# Side-chain swaps in a nanobody against an Alicyclobacillus FeS cluster biogenesis protein

The target is the FeS cluster biogenesis domain-containing protein from Alicyclobacillus.

Target sequence: MMMMLLTERCSHQLSKVQLAKDSYIRLSAEYEGGGCGCSVAVQMKVDERISEDECSVANGISFLMDKHSQAVLGDSVFELDFKDHLGYVLKTPNETLAYGIRLEQ

Starting nanobody, numbered sequentially rather than by an antibody scheme: EVQLVESGGGLVQAGGSLRLSCAASGSVSSNSYMGWYRQAPGKQRVVVASISSSGSTDYSNSVKGRFTISRDNAKNTVYLQMNSLKPEDTAVYYCWLWQYSGSFYWGQGTQVTVSS

Here is the predicted structure of the unmutated complex.
């Protein structure tokens, strides 16, 4: 289960991107680093929905996550933020999952 | 700074109902989300439900149709009405609050136990 929350900074940044009406933004996550899977790499990409995607709508923007990324990130509330010097930042209530994320079109 | 205090947990038989409350105090912005997580024994803490200050709600699939989240903005209090309870709903339920500035806050948790 995915619940997306966008900070004001993130919403403002996404409003600058030319997104078509009903566009989807995919969050993809992979374990990264050595064999222990201690860190997570996150990508954001404009993409099409497939039937198995989890979908969350925030500020009129639909976010997608496939089954693999759901298993990596777990059932949570996800905050998406933006910082001018870092790009997008993805957090849960317990930790920052990734920063330096860029939206790929 | 925000503090959250949960109440309303307890022991109930399967098929029964409970209502949880969580009062927020401190610097709560008018633009916030409140909601509930739960943690079953030996498992990770998972999201249950959320509600925005405008009343927009979302639920995990495991509770849709049985649980109802509601909010009193004047009291900065969120409620979770839990109906048709199952033993699988046994968990510590944690209130949370999120503000658009990017701050999360947690309560201490309240135990809900559903006996078969």
């Amino acid at each position: 289960m995915m619940m997306m929350l966008l900070t004001e900074r993130c919403s403002h940044q996404l409003s600058k991107v030319q997104l078509a009406k009903d566009s989807y933004i995919r969050l993809s996550a992979e374990y990264e680093g050595g064999g222990c899977g201690c860190s997570v790499a996150v990508q954001m990409k404009v993409d099409e929905r497939i039937s198995e995607d989890e979908c969350s709508v925030a500020n009129g923007i639909s976010f997608l996550m496939d089954k693999h990324s759901q298993a990596v990130l777990g059932d949570s509330v996800f905050e998406l933020d933006f910082k001018d010097h870092l790009g997008y930042v993805l957090k849960t209530p317990n930790e920052t999952l990734a920063y330096g994320i860029r939206l790929e079109q | 700074e925000v503090q959250l205090v949960e109440s309303g947990g307890g022991l109930v038989q399967a098929g029964g109902s409970l209502r949880l409350s969580c009062a927020a105090s401190g610097s709560v912005s008018s633009n916030s989300y409140m909601g509930w997580y739960r943690q079953a024994p030996g498992k990770q803490r998972v999201v249950v439900a959320s509600i925005s200050s405008s009343g927009s709600t979302d639920y995990s699939n495991s509770v849709k149709g049985r649980f109802t989240i509601s909010r009193d903005n004047a009291k900065n209090t969120v409620y979770l009405q839990m109906n048709s309870l199952k033993p699988e709903d046994t968990a510590v339920y944690y209130c949370w609050l999120w503000q658009y500035s990017g701050s999360f806050y947690w309560g201490q948790g309240t135990q809900v136990t559903v006996s078969s």

Every complex described here is a computed model, and every binding outcome is a prediction rather than a measurement.

## CDR3 and the neighbouring loops

Step 1 makes the swap F104W in the binder's CDR3, and predicted binding moves upward. Both rings rest on target L5, V77 and P93, so the larger indole presumably covers the same hydrophobic patch more fully. Elsewhere, binder V46 loses its contact with target D75. This variant becomes the template, the best design so far, on which further swaps are made.

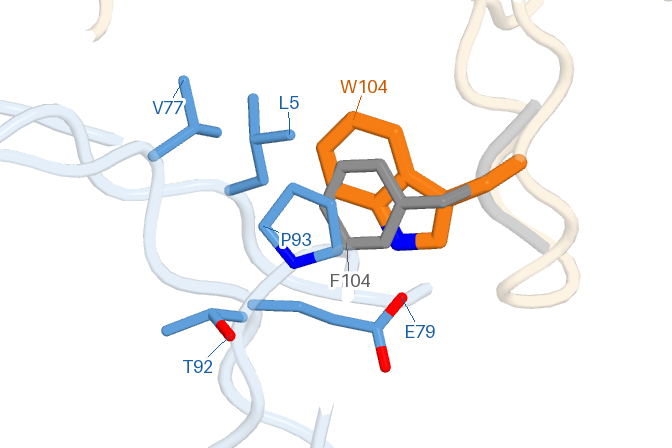
F104W beside target L5, V77, E79 and P93, with the old side chain gray, the new one orange and target residues blue. Each close-up shows one of several predicted models, with close polar atoms joined by dashes; the text goes by what most predictions agree on, which may be fewer bonds.

If S101N is built into CDR3, as in step 2, the target is expected to find the binder an unchanged partner. Serine and asparagine both merely graze target R9. A hydrogen bond appears between binder D58 and target S56 without evident benefit, and the template keeps S101.

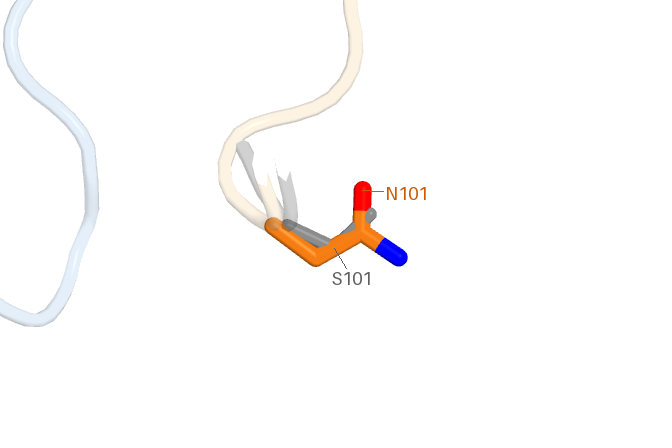
S101N, with no target residue near enough to be drawn.

With Y33T in CDR1 and Y100A in CDR3, the step 3 binder is predicted to hold the target more tightly. Threonine lies against target L5, as tyrosine did. In the template, Y100 only brushes target L6, T7 and E8, whereas A100 sits against E8 and forms a backbone-to-backbone hydrogen bond with it. Removing the ring may let the main chains meet, although neither swap is tested alone. Both enter the template.

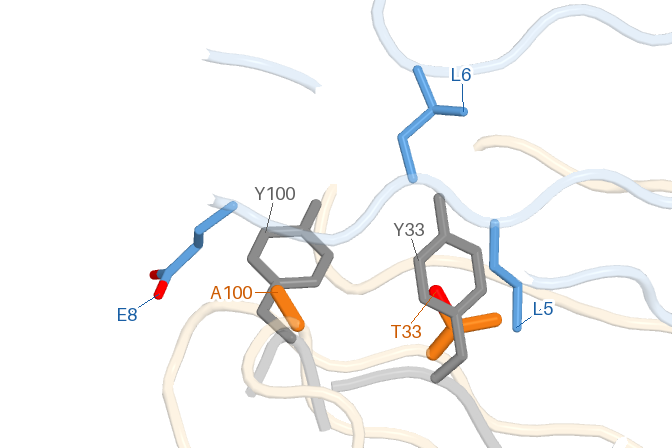
Y33T and Y100A with target L5, L6 and E8.

The short version for step 4, Y59F in CDR2, is likely no change in predicted binding. With or without its hydroxyl, the ring scarcely reaches target M1 and M3, which suggests a peripheral position. The template retains Y59.

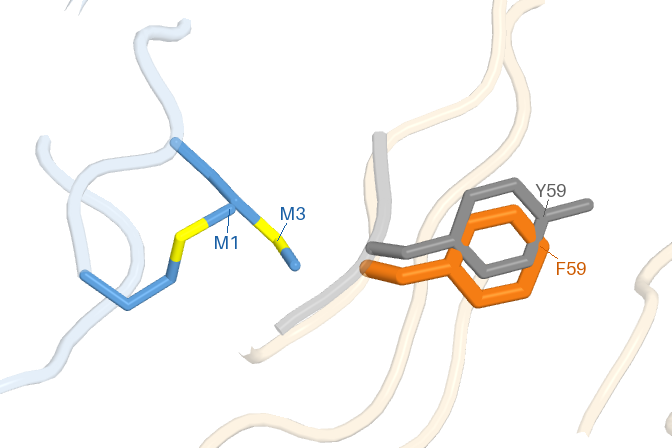
Y59F with target M1 and M3.

## The aromatic residues of CDR3

All told, the W104F variant of step 5 binds more weakly in the model. Phenylalanine still meets target L5, V77 and P93, and it even adds E79, so a longer list of neighbours need not mean a better fit. The result agrees with step 1 in favoring the broader ring, and W104 stays.

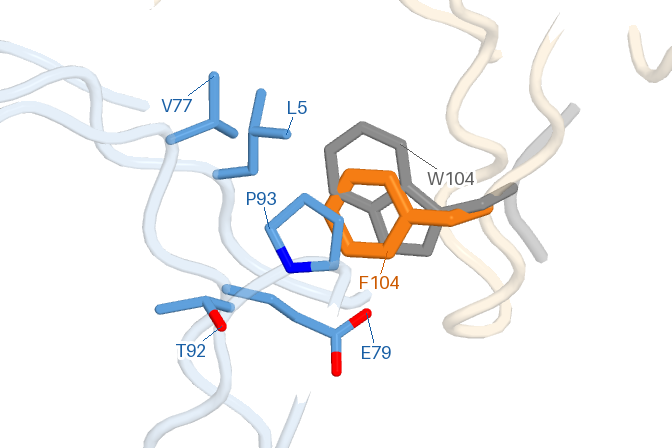
W104F with target L5, V77, E79, T92 and P93.

Step 6 introduces W98L in CDR3, and the direction of predicted binding is steeply downward. The template's W98 lies across target L5, L6, T7 and E79 and hydrogen-bonds to E79. Leucine has neither the flat surface nor a side-chain donor, which may explain the loss. The variant has no reliable modelled placement, so its contacts cannot be described, and W98 is kept.

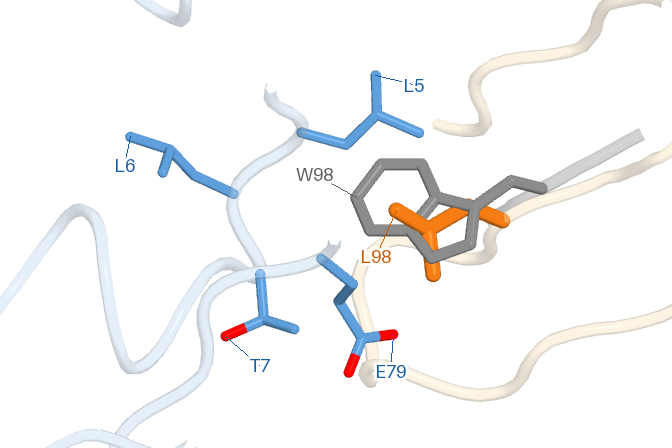
W98L with target L5, L6, T7 and E79.

If G102H and W104Q are engineered into CDR3 together, as in step 7, the target is predicted to find a far looser partner. The binder also adopts a different pose. Its G102 had skimmed target T7 and E79, but H102 lies against target R102. Binder Q104 leaves the target's L5, V77 and P93 patch and only grazes target Y99 and G100. Putting a polar amide in place of a hydrophobic anchor is a plausible cause, though the histidine may contribute. Neither swap is retained.

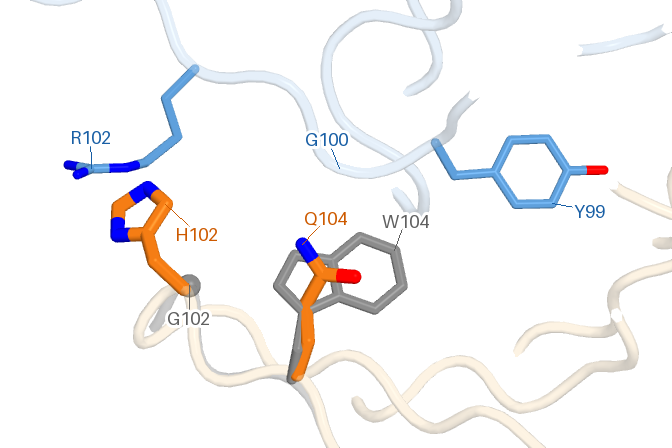
G102H and W104Q, with the old binder laid onto the new pose, near target Y99, G100 and R102.

## CDR2 and the middle of CDR3

With D58Q in CDR2, the binder of step 8 appears in the model to bind just as tightly. Glutamine preserves the aspartate's contact with target M3 and adds a hydrogen bond to target S56. Such a bond may do little more than replace one made to water. The template is unchanged.

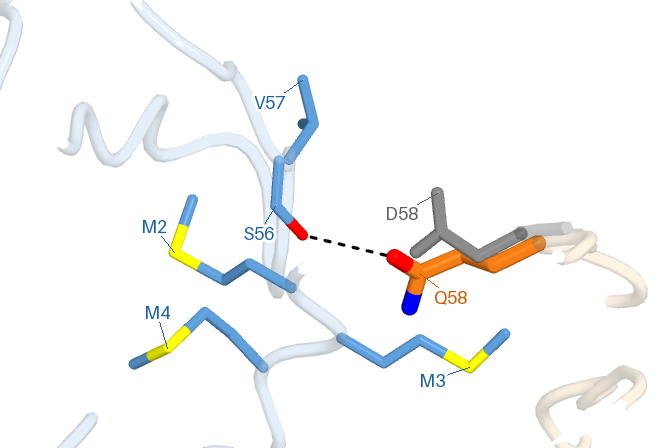
D58Q with target M2, M3, M4, S56 and V57.

For step 9, S50R in CDR2 with G102R in CDR3, the short version is much worse predicted binding. Binder S50 hardly reaches target M3, while R50 presses against it and hydrogen-bonds to the backbone of target M4 and V57. Binder R102 finds no stable partner, and binder A100 shifts its packing from target E8 to T7. The cost could come from burying a charge at position 50 or from losing glycine's flexibility at 102; the paired swap cannot separate them. Both are dropped.

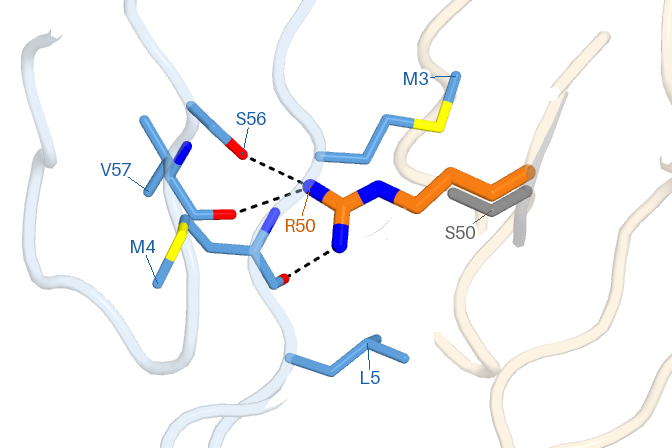
S50R with target M3, M4, L5, S56 and V57.

Overall, the A100T variant of step 10 is computed to bind no differently. Threonine keeps both the packing and the main-chain hydrogen bond with target E8, and binder S101 gains a backbone hydrogen bond to target R9. The added hydroxyl and methyl groups seem to offer little, and A100 remains.

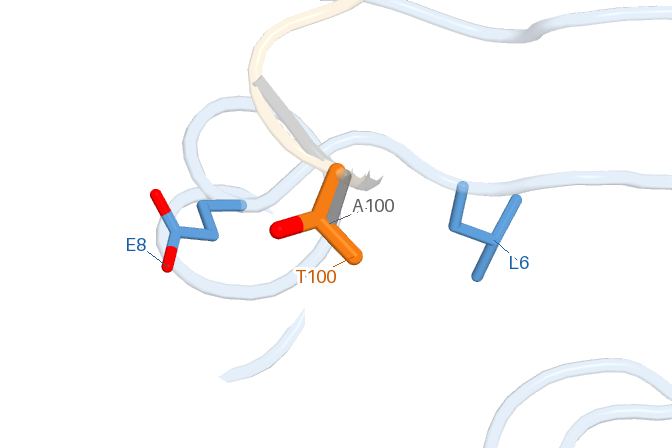
A100T with target L6 and E8.

Step 11 combines S101D and W104F in CDR3, and predicted binding falls sharply. In the template, S101 only skirts target E8 and R9, while W104 covers the hydrophobic patch; the variant cannot be placed with confidence. W104F alone costs less in step 5, so the aspartate probably adds to the damage, perhaps through repulsion from target E8. The template takes neither swap.

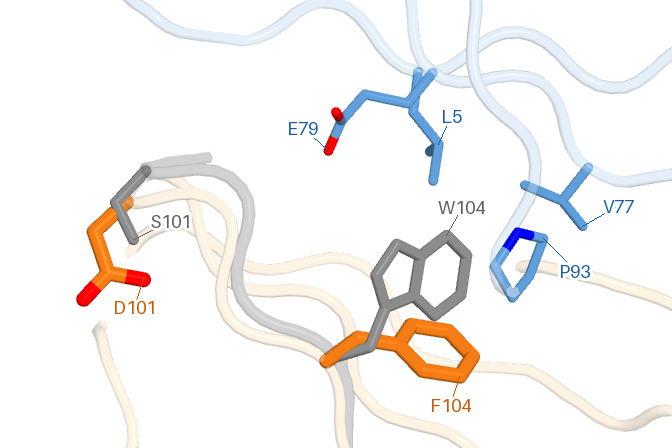
S101D and W104F, with the variant laid onto the earlier design's pose, near target L5, V77, E79 and P93.

If D58I in CDR2 and A100R in CDR3 are introduced, as in step 12, the target is expected to see much the same partner. Binder I58 adds target M1 to the existing M3 contact. Binder R100 keeps alanine's interactions with target E8 and adds hydrogen bonds to target S11 and the backbone of target L6. Elsewhere, binder Y37 meets target P93 and binder W104 hydrogen-bonds to target E79. These gains do not explain the flat outcome, and the template stands.

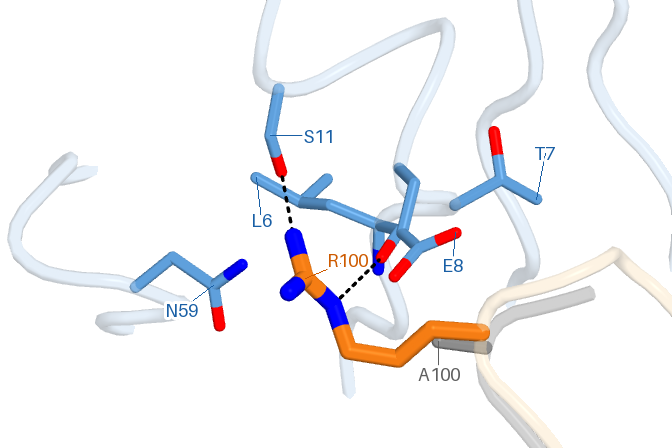
A100R with target L6, T7, E8, S11 and N59.

With S101I in CDR3, the step 13 binder is predicted to bind about as tightly as before. Serine lightly touches target E8 and R9, and isoleucine just brushes E8, apparently finding no hydrophobic surface to use. The extra contacts of binder Y37 and W104 seen in step 12 recur, again without benefit. S101 stays.

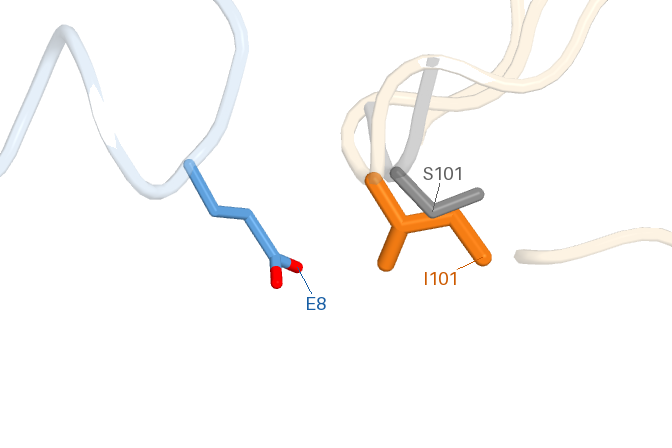
S101I with target E8.

## CDR3 against the target's strands

In brief, step 14, G102Q with W104Y, gives far worse predicted binding. No dependable pose emerges to compare with the template, where W104 covers target L5, V77 and P93. Tyrosine is smaller and puts a hydroxyl on the ring, while glutamine may restrict a loop shape that glycine allows. Either could be responsible, and neither is carried forward.

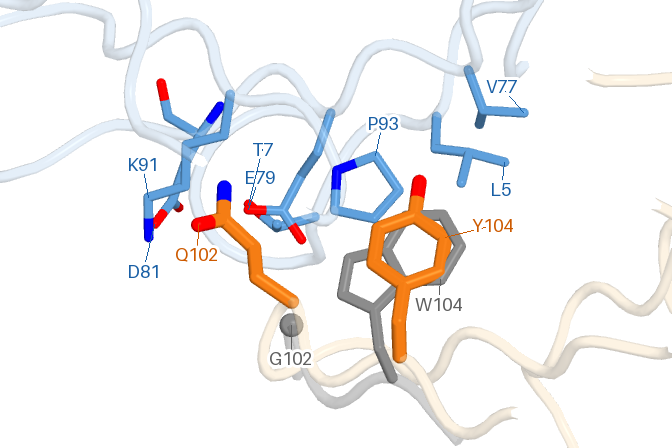
G102Q and W104Y, with the variant laid onto the earlier design's pose, near target L5, T7, V77, E79 and P93.

All told, the W98Y variant of step 15 is modelled as binding much more weakly. Tyrosine keeps the contacts with target L5 and E79, including the hydrogen bond, but loses those with target L6 and T7. Taken with step 6, this suggests that the position needs the full span of the indole, and that an aromatic ring with a donor is not enough. W98 is retained.

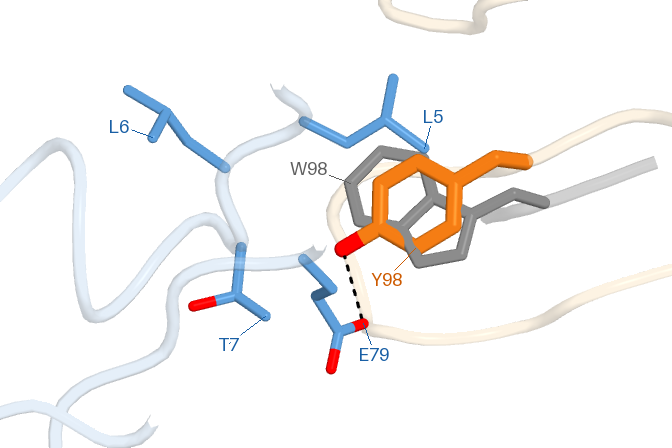
W98Y with target L5, L6, T7 and E79.

Step 16 places W96M at the base of CDR3, and predicted binding stays level. Tryptophan rests on target V77, whereas methionine makes no consistent target contact. In the binder's framework, Y37 loses its hydrogen bonds to target S76 and the V77 backbone, and V47 parts from target S76. The contacts do not account for this tolerance. The template keeps W96.

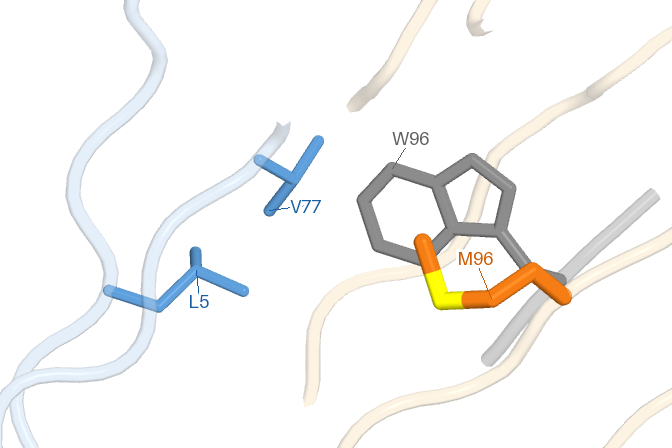
W96M with target L5 and V77.

If W96V is made instead, as in step 17, the target is predicted to find a looser partner. Valine also gives up target V77, and binder Y37 loses the same hydrogen bonds while gaining contact with target P93. Because methionine tolerates similar losses, they cannot be the whole cause. A short, branched side chain may fill this space less well than a long one. W96 again remains.

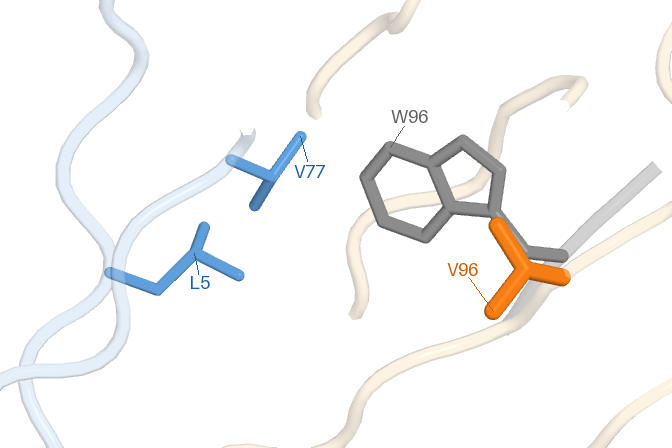
W96V with target L5 and V77.

## CDR2 and the target's N-terminal strand

With S50M in CDR2, the binder of step 18 appears in the model to bind more tightly. Where serine scarcely reaches target M3, methionine nestles among target M3, L5 and V77. Its flexible, nonpolar chain probably fills space at the edge of the hydrophobic patch. Binder W96 also gains contact with target L5, and binder S101 forms a backbone hydrogen bond to target R9. S50M joins the template.

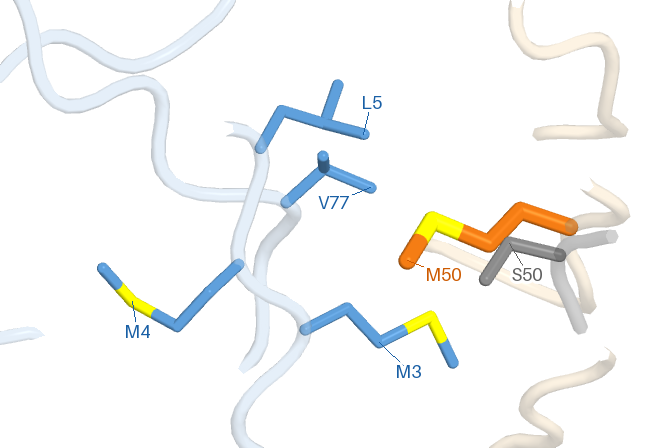
S50M with target M3, M4, L5 and V77.

The short version for step 19, Y59F on the updated template, is likely no change in computed binding. Tyrosine grazes target M3, and phenylalanine grazes target M1 and M3. As in step 4, the hydroxyl seems immaterial, and the swap is not adopted.

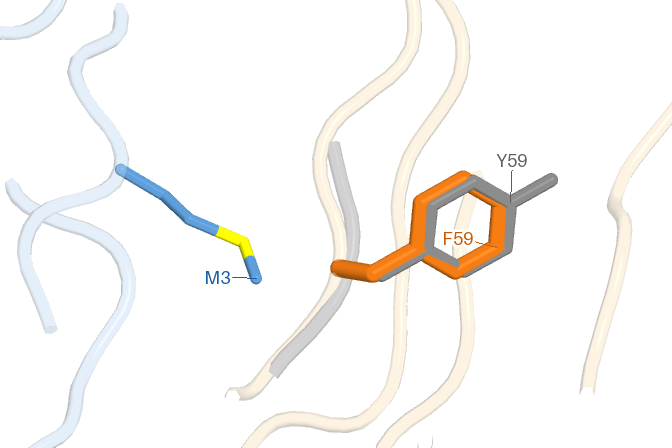
Y59F with target M3.

## The assembled interface

The best design is the template from step 18, which carries Y33T, S50M, Y100A and F104W. It is predicted to bind far better than the starting nanobody, and its interface is modelled with confidence.

Final sequence: EVQLVESGGGLVQAGGSLRLSCAASGSVSSNSTMGWYRQAPGKQRVVVAMISSSGSTDYSNSVKGRFTISRDNAKNTVYLQMNSLKPEDTAVYYCWLWQASGSWYWGQGTQVTVSS

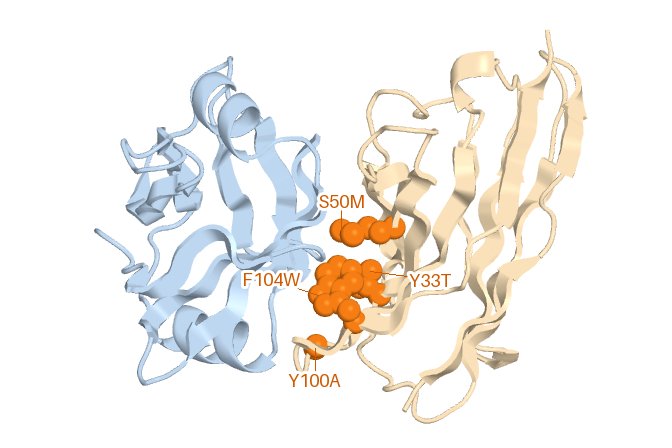
The whole final complex, with the target pale blue, the binder pale orange and the side chains that differ from the start as orange spheres.

## What the target wants from a binder

The predictions favor broad hydrophobic cover over target M3, L5, V77 and P93. Two binder tryptophans appear to carry much of the interface: W98 spans target L5 to T7 and hydrogen-bonds to target E79, and W104 lies over target L5, V77 and P93. Methionine at binder position 50 extends this cover, while position 96 accepts tryptophan or methionine more readily than valine. The framework also takes part, with binder Y37 hydrogen-bonding to target S76 and V77, and binder V47 and W106 adding nonpolar contacts.

At binder position 100, the models favor a main chain that pairs with target E8, which alanine, threonine and arginine all permit. The gain from Y100A is, however, seen only together with Y33T. The swaps tried at binder positions 58 and 59 make little difference, as do uncharged replacements at 101, and extra hydrogen bonds at the rim do not by themselves improve predicted binding.

The predictions argue against smaller side chains at binder positions 98 and 104, against valine at 96, and probably against aspartate at 101. Arginine at 50 and replacements of binder G102 occur only in paired swaps, all with far worse predicted binding, so their individual costs are unknown. The safer choices are the nonpolar methionine at 50 and glycine at 102.